We began with a 71-residue minibinder set against the 2',3'-cyclic-nucleotide 3'-phosphodiesterase of Kluyveromyces lactis.

Target: MGISLWLCPYGHSPEYETFKTLIESLQTLFPNSPVFEPHVTVCSGLSCENMEEVHKVLEMAHHAINAVKSKVDSENALVEFDGFNIGKKYFEKCRLECKPNPMLYSLAKLIRSMFVGELNIDTWLFEEFHPHLSLAYSDIYPMDQAMIRLIRQRIEDLFDVTTEEIESHSRDQDAYKLQHTLKGWSFPLTFKVVRCEGPVEEWEVLSEVTVHG

Starting design: RFVNSRQFARLLQKILKDLSKSDDSSEFAKRIREGFAKNMGDLAEKFFPEDSERLKKALENLSDDADDIDF

Structure prediction before any mutation:
């Protein structure tokens, strides 16, 4: 909660529409659930007291992603997904899990070190940084099997993928493997600094920058 | 805001090490270093203007030889 840096697909891209449509579709399964923009949170807990500090975060993100972009190619997108989870907690209700890659971890490492401060950044990255794209926020729990099947079917149909239930380390989650890696997006992309306070509907984009690559 | 220029340089060295895997081709590794140096040099001017020339020179000579670099 607080101020976060989001990595989003470019707002006029097919990828933005694809993930936004999925979020909207799944929202219909969860009463009173909000709709929100597709995003991967790079860093939360930012302390931006004014717009100058917001712009410094965006400048750092912009240069950082350009510094690592040489690893992006047709086989390795910046954002890719290899699984999804259905969980107990409101903000973890349904999430696509990002395939780990050094570009995302390097970006998160830089931003958190510069603007939050972490005593042991490598431990934090290993233990706490789990990049994902949220699909739904909801208090519904427990979820019945019919609802779970509907969620899986919508993901499978949209991406032409099959899902397989796998063992979860948590009793509070059902974990699924995607039978092939889903490409998310690379460039163009949009970084947003967002005040994530109060109801999701009141979350405010403070500023953004689009990076064309 | 939370790091000084020396800490920034050490952070950049560690990031470059993480990005530069031993199995990368020499041309790919060179492109990583060049892109890294250019973009981090631009940041050095914006975030550490008093030390920017020293940081830029250090970045031109940056290597993945990691344990304790002296910028």
């Amino acid at each position: 909660m607080g101020i976060s840096l989001w990595l989003c697909p470019y707002g006029h891209s097919p990828e933005y529409e694809t993930f936004k449509t999925l979020i909207e579709s799944l929202q219909t399964l969860f009463p009173n659930s909000p709709v929100f923009e597709p995003h991967v949170t790079v860093c939360s807990g930012l302390s931006c007291e004014n717009m100058e500090e917001v712009h410094k975060v965006l400048e750092m993100a912009h240069h950082a992603i350009n510094a690592v972009k040489s690893k992006v190619d047709s086989e390795n997108a910046l954002v890719e997904f290899d699984g999804f989870n259905i969980g107990k907690k409101y903000f973890e209700k349904c999430r696509l899990e990002c395939k780990p890659n050094p570009m995302l971890y390097s970006l998160a490492k830089l931003i958190r070190s510069m603007f939050v401060g972490e005593l042991n950044i490598d431990t934090w990255l290993f233990e706490e940084f789990h990049p994902h794209l949220s699909l739904a926020y909801s208090d519904i729990y427990p979820m019945d099997q019919a609802m779970i099947r509907l969620i899986r079917q919508r993901i499978e149909d949209l991406f032409d993928v099959t899902t397989e239930e796998i063992e979860s380390h948590s009793r509070d989650q059902d974990a699924y493997k995607l039978q092939h890696t889903l490409k998310g997006w690379s460039f163009p992309l949009t970084f947003k600094v967002v005040r994530c306070e109060g109801p999701v509907e009141e979350w405010e984009v403070l500023s953004e920058v689009t990076v064309h690559g | 805001r939370f790091v000084n220029s020396r800490q920034f340089a050490r952070l950049l060295q560690k990031i470059l090490k993480d990005l530069s895997k031993s199995d990368d081709s020499s041309e790919f590794a060179k492109r990583i270093r060049e892109g890294f140096a250019k973009n981090m040099g631009d940041l050095a001017e914006k975030f550490f203007p008093e030390d920017s020339e020293r940081l830029k020179k250090a970045l031109e000579n940056l290597s993945d030889d990691a344990d304790d670099i002296d910028f």

The binder laid two helices across a largely helical surface. From the first, Phe8, Leu11 and Ile15 covered a hydrophobic patch around the target's Leu110 and Met114, while Asp18 paired with target Lys109. The second ran along the target from Lys71 to Lys56, bringing the binder's Leu43 and Phe47 onto target Met60.

All structures and outcomes here were computed rather than measured, with binding changes reflecting how a structure prediction model rated each interface. Each step made its swaps in the binder, starting from the running best.

## Step 1: positions 12 and 43

Leu12Met with Leu43Val weakened predicted binding. Leu12 had only grazed target Leu110, whereas Leu43 had rested on target Met60 and His63. The variant could not be placed reliably, so its contacts offered no explanation.

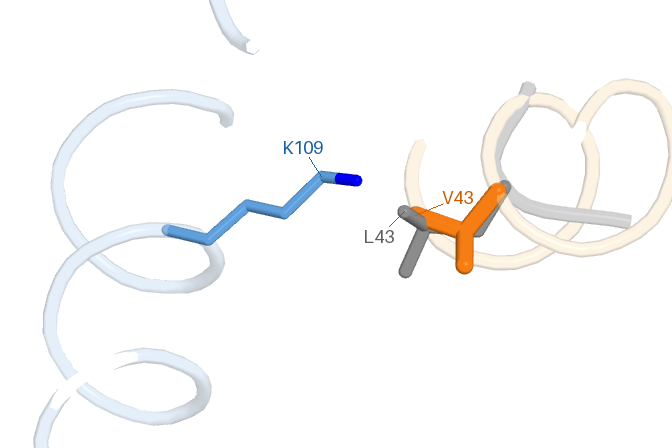
Leu43Val near target Lys109, with the old binder overlaid on the new pose, the old side chain gray, the new one orange and the target blue. Only one of the repeated predictions is pictured each time, with dashes for its possible hydrogen bonds; some don't hold up in repeat predictions, and the text doesn't count them.

## Step 2: positions 39 and 64

Asn39Glu and Asp64Pro made predicted binding far stronger, giving a new running best. On the second helix, Glu39 kept asparagine's contacts with target His63, Asn66 and Ala67 and added a hydrogen bond to His63, plausibly through its longer reach. The binder's loop position 64 had no lasting target contact either way, but neither swap was tested alone.

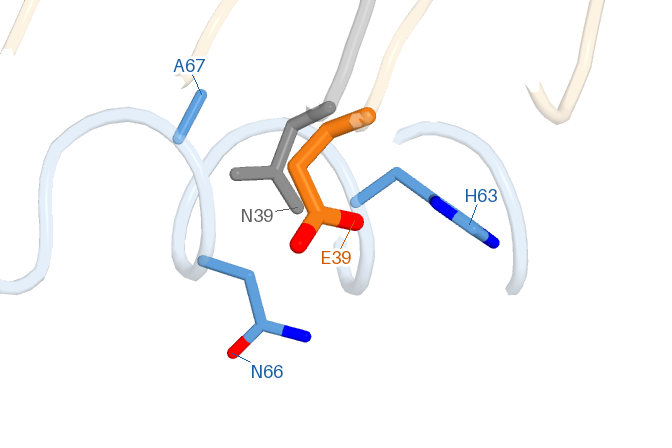
Asn39Glu beside target His63, Asn66 and Ala67.

## Step 3: positions 36 and 43

With Phe36Trp and Leu43His, predicted binding was far weaker. Trp36 still touched target Ala67 but lost Val68, and His43 kept target His63 but lost Glu59 and Met60. A polar ring may have been a poor partner for methionine, though either swap could have contributed.

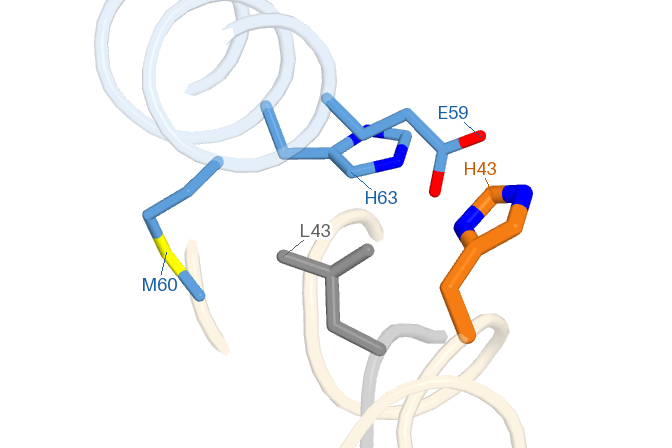
Leu43His with target Glu59, Met60 and His63.

## Step 4: positions 1 and 43

Pairing Arg1Leu with Leu43Val gave weaker predicted binding. Leu1 settled against target Phe115, which arginine had only brushed, while Val43 kept target Met60 and His63 but no longer reached Glu59. Valine is shorter and less suited to helices, a possible cost in both steps that included it.

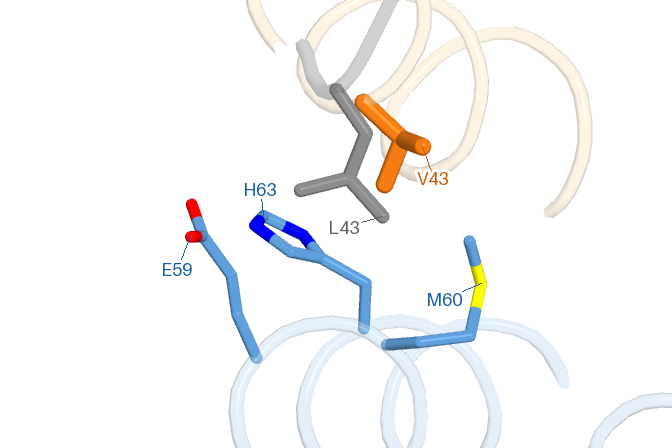
Leu43Val against target Glu59, Met60 and His63.

## Step 5: the N-terminus

Arg1Met and Phe2Ser left predicted binding about the same and were not kept. Met1 leaned on target Phe115. Ser2 gave up the ring's packing, but retained the backbone hydrogen bond to target Met114 and added a bond to the backbone of target Val116. The ring seemed dispensable, at least in this pairing.

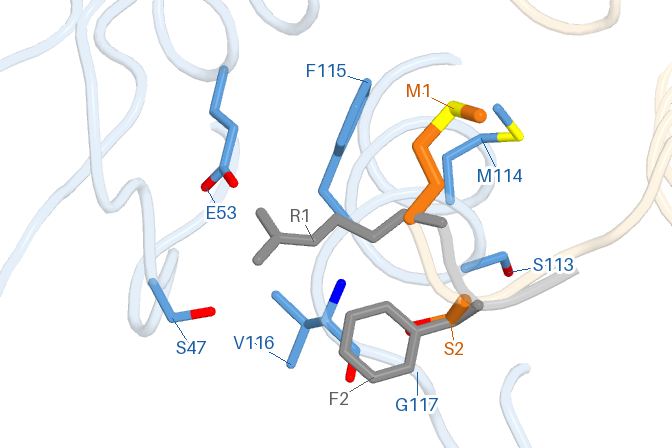
Arg1Met and Phe2Ser near target Met114, Phe115, Val116 and Gly117.

## Step 6: position 39

Glu39Thr weakened predicted binding sharply. Threonine hydrogen-bonded to the backbone of target His63 instead of its side chain, and lost touch with target Asn66 and Ala67. The short, branched residue apparently could not span the site.

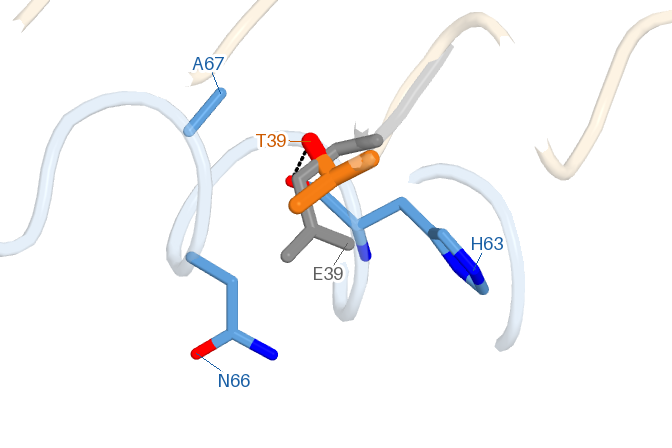
Glu39Thr beside target His63, Asn66 and Ala67.

## Step 7: position 39 again

Under Glu39His, predicted binding came out weaker. Histidine still lay against target His63, Asn66 and Ala67, but bonded to His63 only through its own backbone. Its milder loss compared with threonine suggested that both the packing and glutamate's side-chain hydrogen bond mattered.

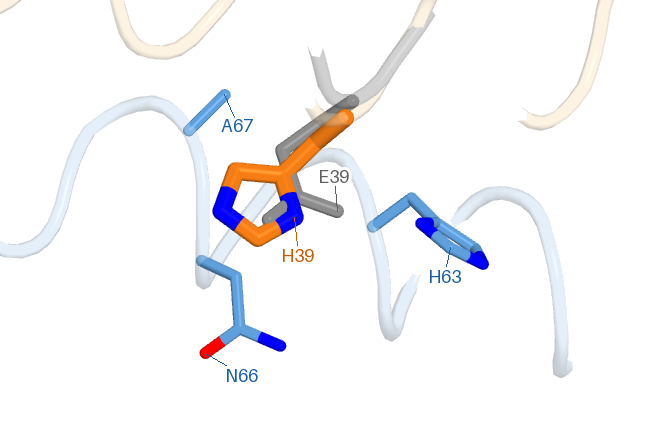
Glu39His with target His63, Asn66 and Ala67.

## Step 8: positions 43 and 47

Leu43Thr and Phe47Trp together weakened predicted binding. Trp47 met the same target residues as phenylalanine, while Thr43 held target His63 but lost Glu59 and Met60. Reduced hydrophobic cover at position 43 was a likely cause, although the bulkier ring could not be excluded.

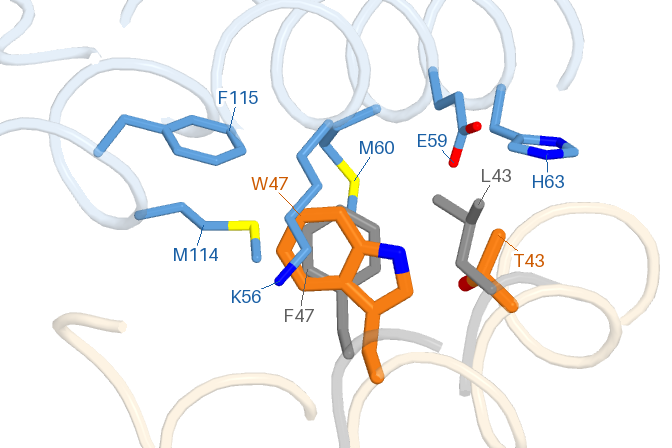
Leu43Thr and Phe47Trp among target Lys56, Glu59, Met60, His63, Met114 and Phe115.

## Step 9: position 28

Phe28His made no real difference to predicted binding, so the running best stood. This second-helix residue traded contact with target Ser74 for a hydrogen bond to target Ser70 and contact with Lys71 beside it. That polar stretch seemed to accept either ring.

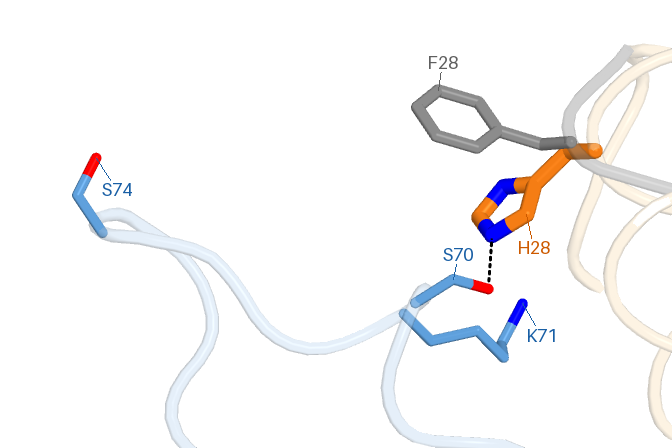
Phe28His near target Ser70, Lys71 and Ser74.

## Step 10: position 23

Asp23Tyr made predicted binding slightly stronger and was carried forward. The aspartate, on the first helix, had made no consistent contact, whereas tyrosine reached target Pro102 and Met103. Covering those nonpolar side chains with a ring may have supplied the small gain.

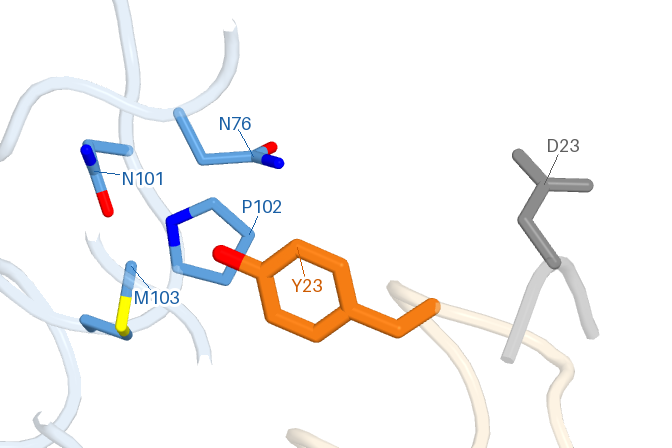
Asp23Tyr near target Asn101, Pro102 and Met103, with the old binder overlaid on the new pose.

## Step 11: position 36

Phe36Trp, now alone, left predicted binding slightly weaker. Both rings rested on target Ala67, so the extra bulk found no new partner. The small penalty hinted that Leu43His had caused much of the loss in step 3.

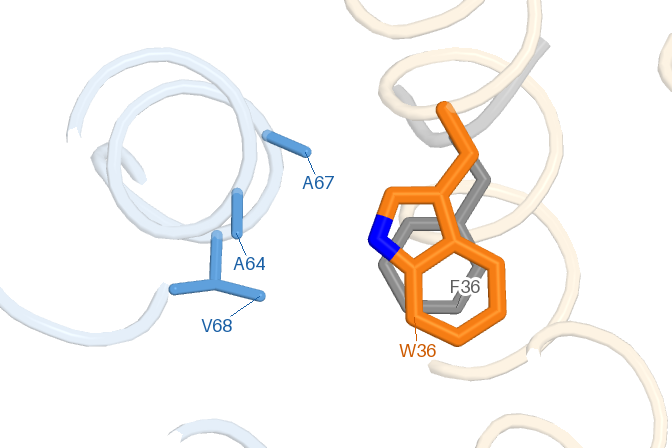
Phe36Trp beside target Ala64, Ala67 and Val68.

## Step 12: position 22

After Ser22Asn, predicted binding was essentially unchanged, and serine stayed. Both residues touched target Pro102 from the first helix, and the amide found no hydrogen-bond partner on the target.

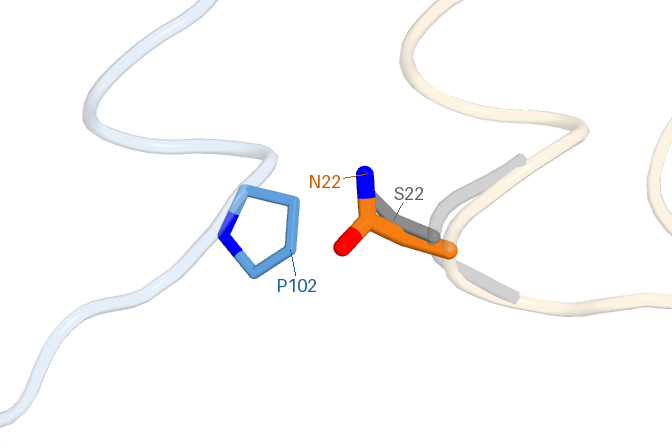
Ser22Asn next to target Pro102.

## Step 13: positions 39 and 40

Glu39Ser with Met40Ser produced far weaker predicted binding. Ser39 merely skimmed target His63, and Ser40 lost methionine's hold on target Met60, His63 and Ala64. Two small polar residues probably left the middle of the interface underfilled.

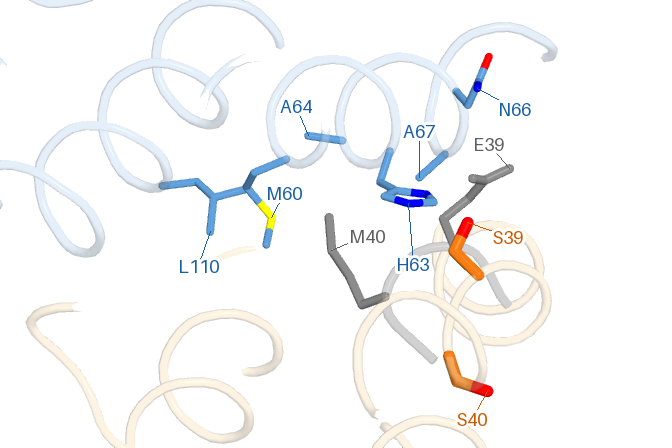
Glu39Ser and Met40Ser facing target Met60, His63, Ala64, Asn66 and Ala67.

## Step 14: position 40

Met40Phe strengthened predicted binding and joined the running best. Phenylalanine kept target Met60 and Ala64, gave up target His63 and reached target Leu110. Its broad, rigid ring appeared to fill the hydrophobic space between two target helices better than methionine had.

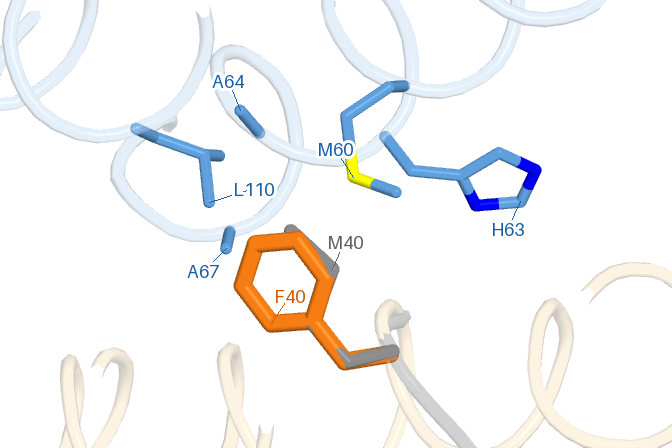
Met40Phe among target Met60, His63, Ala64 and Leu110.

## Step 15: position 31

With Arg31His, predicted binding held level, and the swap was dropped. Arginine had only brushed target Ser70 from the second helix, while histidine leaned on target Lys71. As at position 28, a new contact along this polar stretch seemed to count for little.

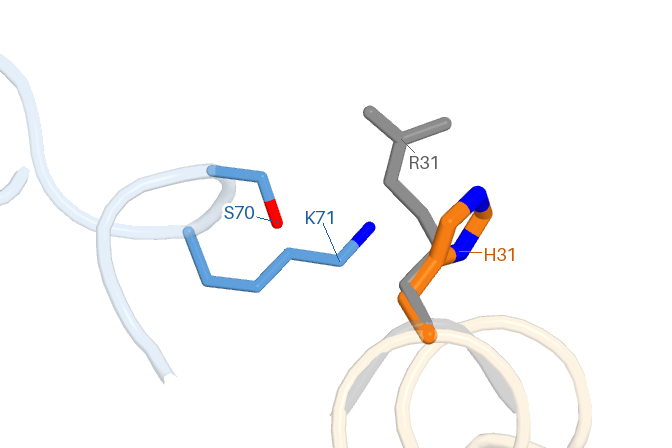
Arg31His near target Ser70 and Lys71.

## Step 16: positions 39 and 40 again

Glu39Gly and Phe40Tyr made predicted binding much weaker. Gly39 lost the hydrogen bonds to target His63 and nearly all of glutamate's packing, while Tyr40 kept target Met60, Ala64 and Leu110. Losing glutamate fitted the earlier pattern, but a hydroxyl in that nonpolar space may also have hurt.

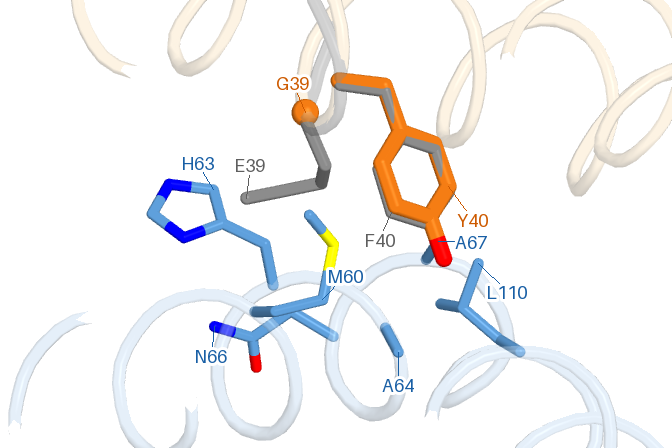
Glu39Gly and Phe40Tyr with target Met60, His63, Ala64, Asn66, Ala67 and Leu110.

## Step 17: positions 14 and 23

Lys14Ser and Tyr23Phe scarcely moved predicted binding and were not adopted. Lys14 had formed a salt bridge with target Asp122 while sitting near the like-charged target Lys109. Serine replaced both interactions with a hydrogen bond to that lysine. Phe23 lost tyrosine's contacts with target Lys71, Pro102 and Met103, so gains and losses may have cancelled.

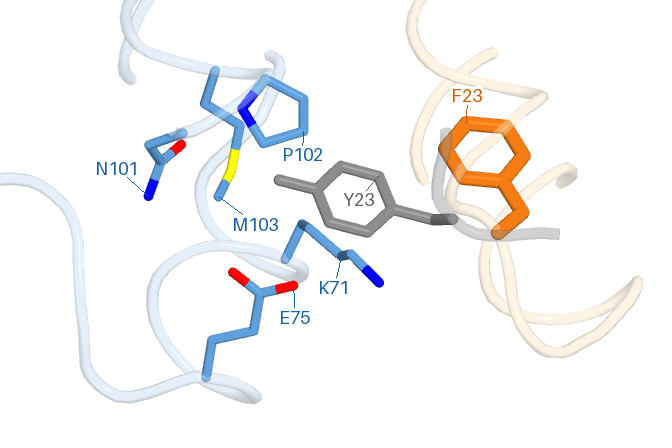
Tyr23Phe near target Lys71, Pro102 and Met103.

## What this target wanted

The overall best was the design from step 14, carrying Asp23Tyr, Asn39Glu, Met40Phe and Asp64Pro. Its interface was modelled with confidence, and its predicted binding was far stronger than the starting design's.

Final design: RFVNSRQFARLLQKILKDLSKSYDSSEFAKRIREGFAKEFGDLAEKFFPEDSERLKKALENLSPDADDIDF

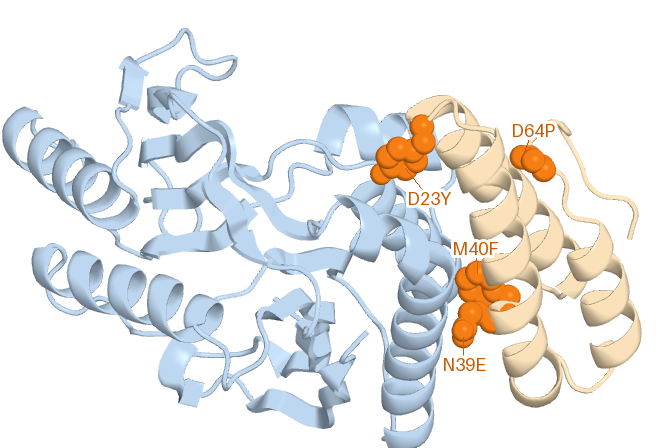
The final complex, with the target pale blue, the binder pale orange and side chains that differ from the start as orange spheres.

The predictions depended most on the binder's second helix. They favored glutamate at position 39, hydrogen-bonded to target His63 and lying across target Asn66 and Ala67. Beside it, they favored phenylalanine at 40, bridging target Met60, Ala64 and Leu110. They also preferred leucine at 43, over target Met60, although that position was only ever changed alongside another.

Smaller preferences were for phenylalanine over tryptophan at 36, and for tyrosine over aspartate at 23, against target Pro102 and Met103. The binder's nonpolar Phe8, Leu11 and Ile15 and its salt bridges from Asp18 and Lys46 remained in the final interface but were never tested. Positions 1, 2, 22, 28 and 31 each tolerated a change.

What the predictions disfavored most were designs with a short side chain at 39, or with polar replacements at 40 or 43. The favored binder kept the target's hydrophobic patch covered with well-fitting nonpolar side chains and offered target His63 a hydrogen-bond partner long enough to reach it.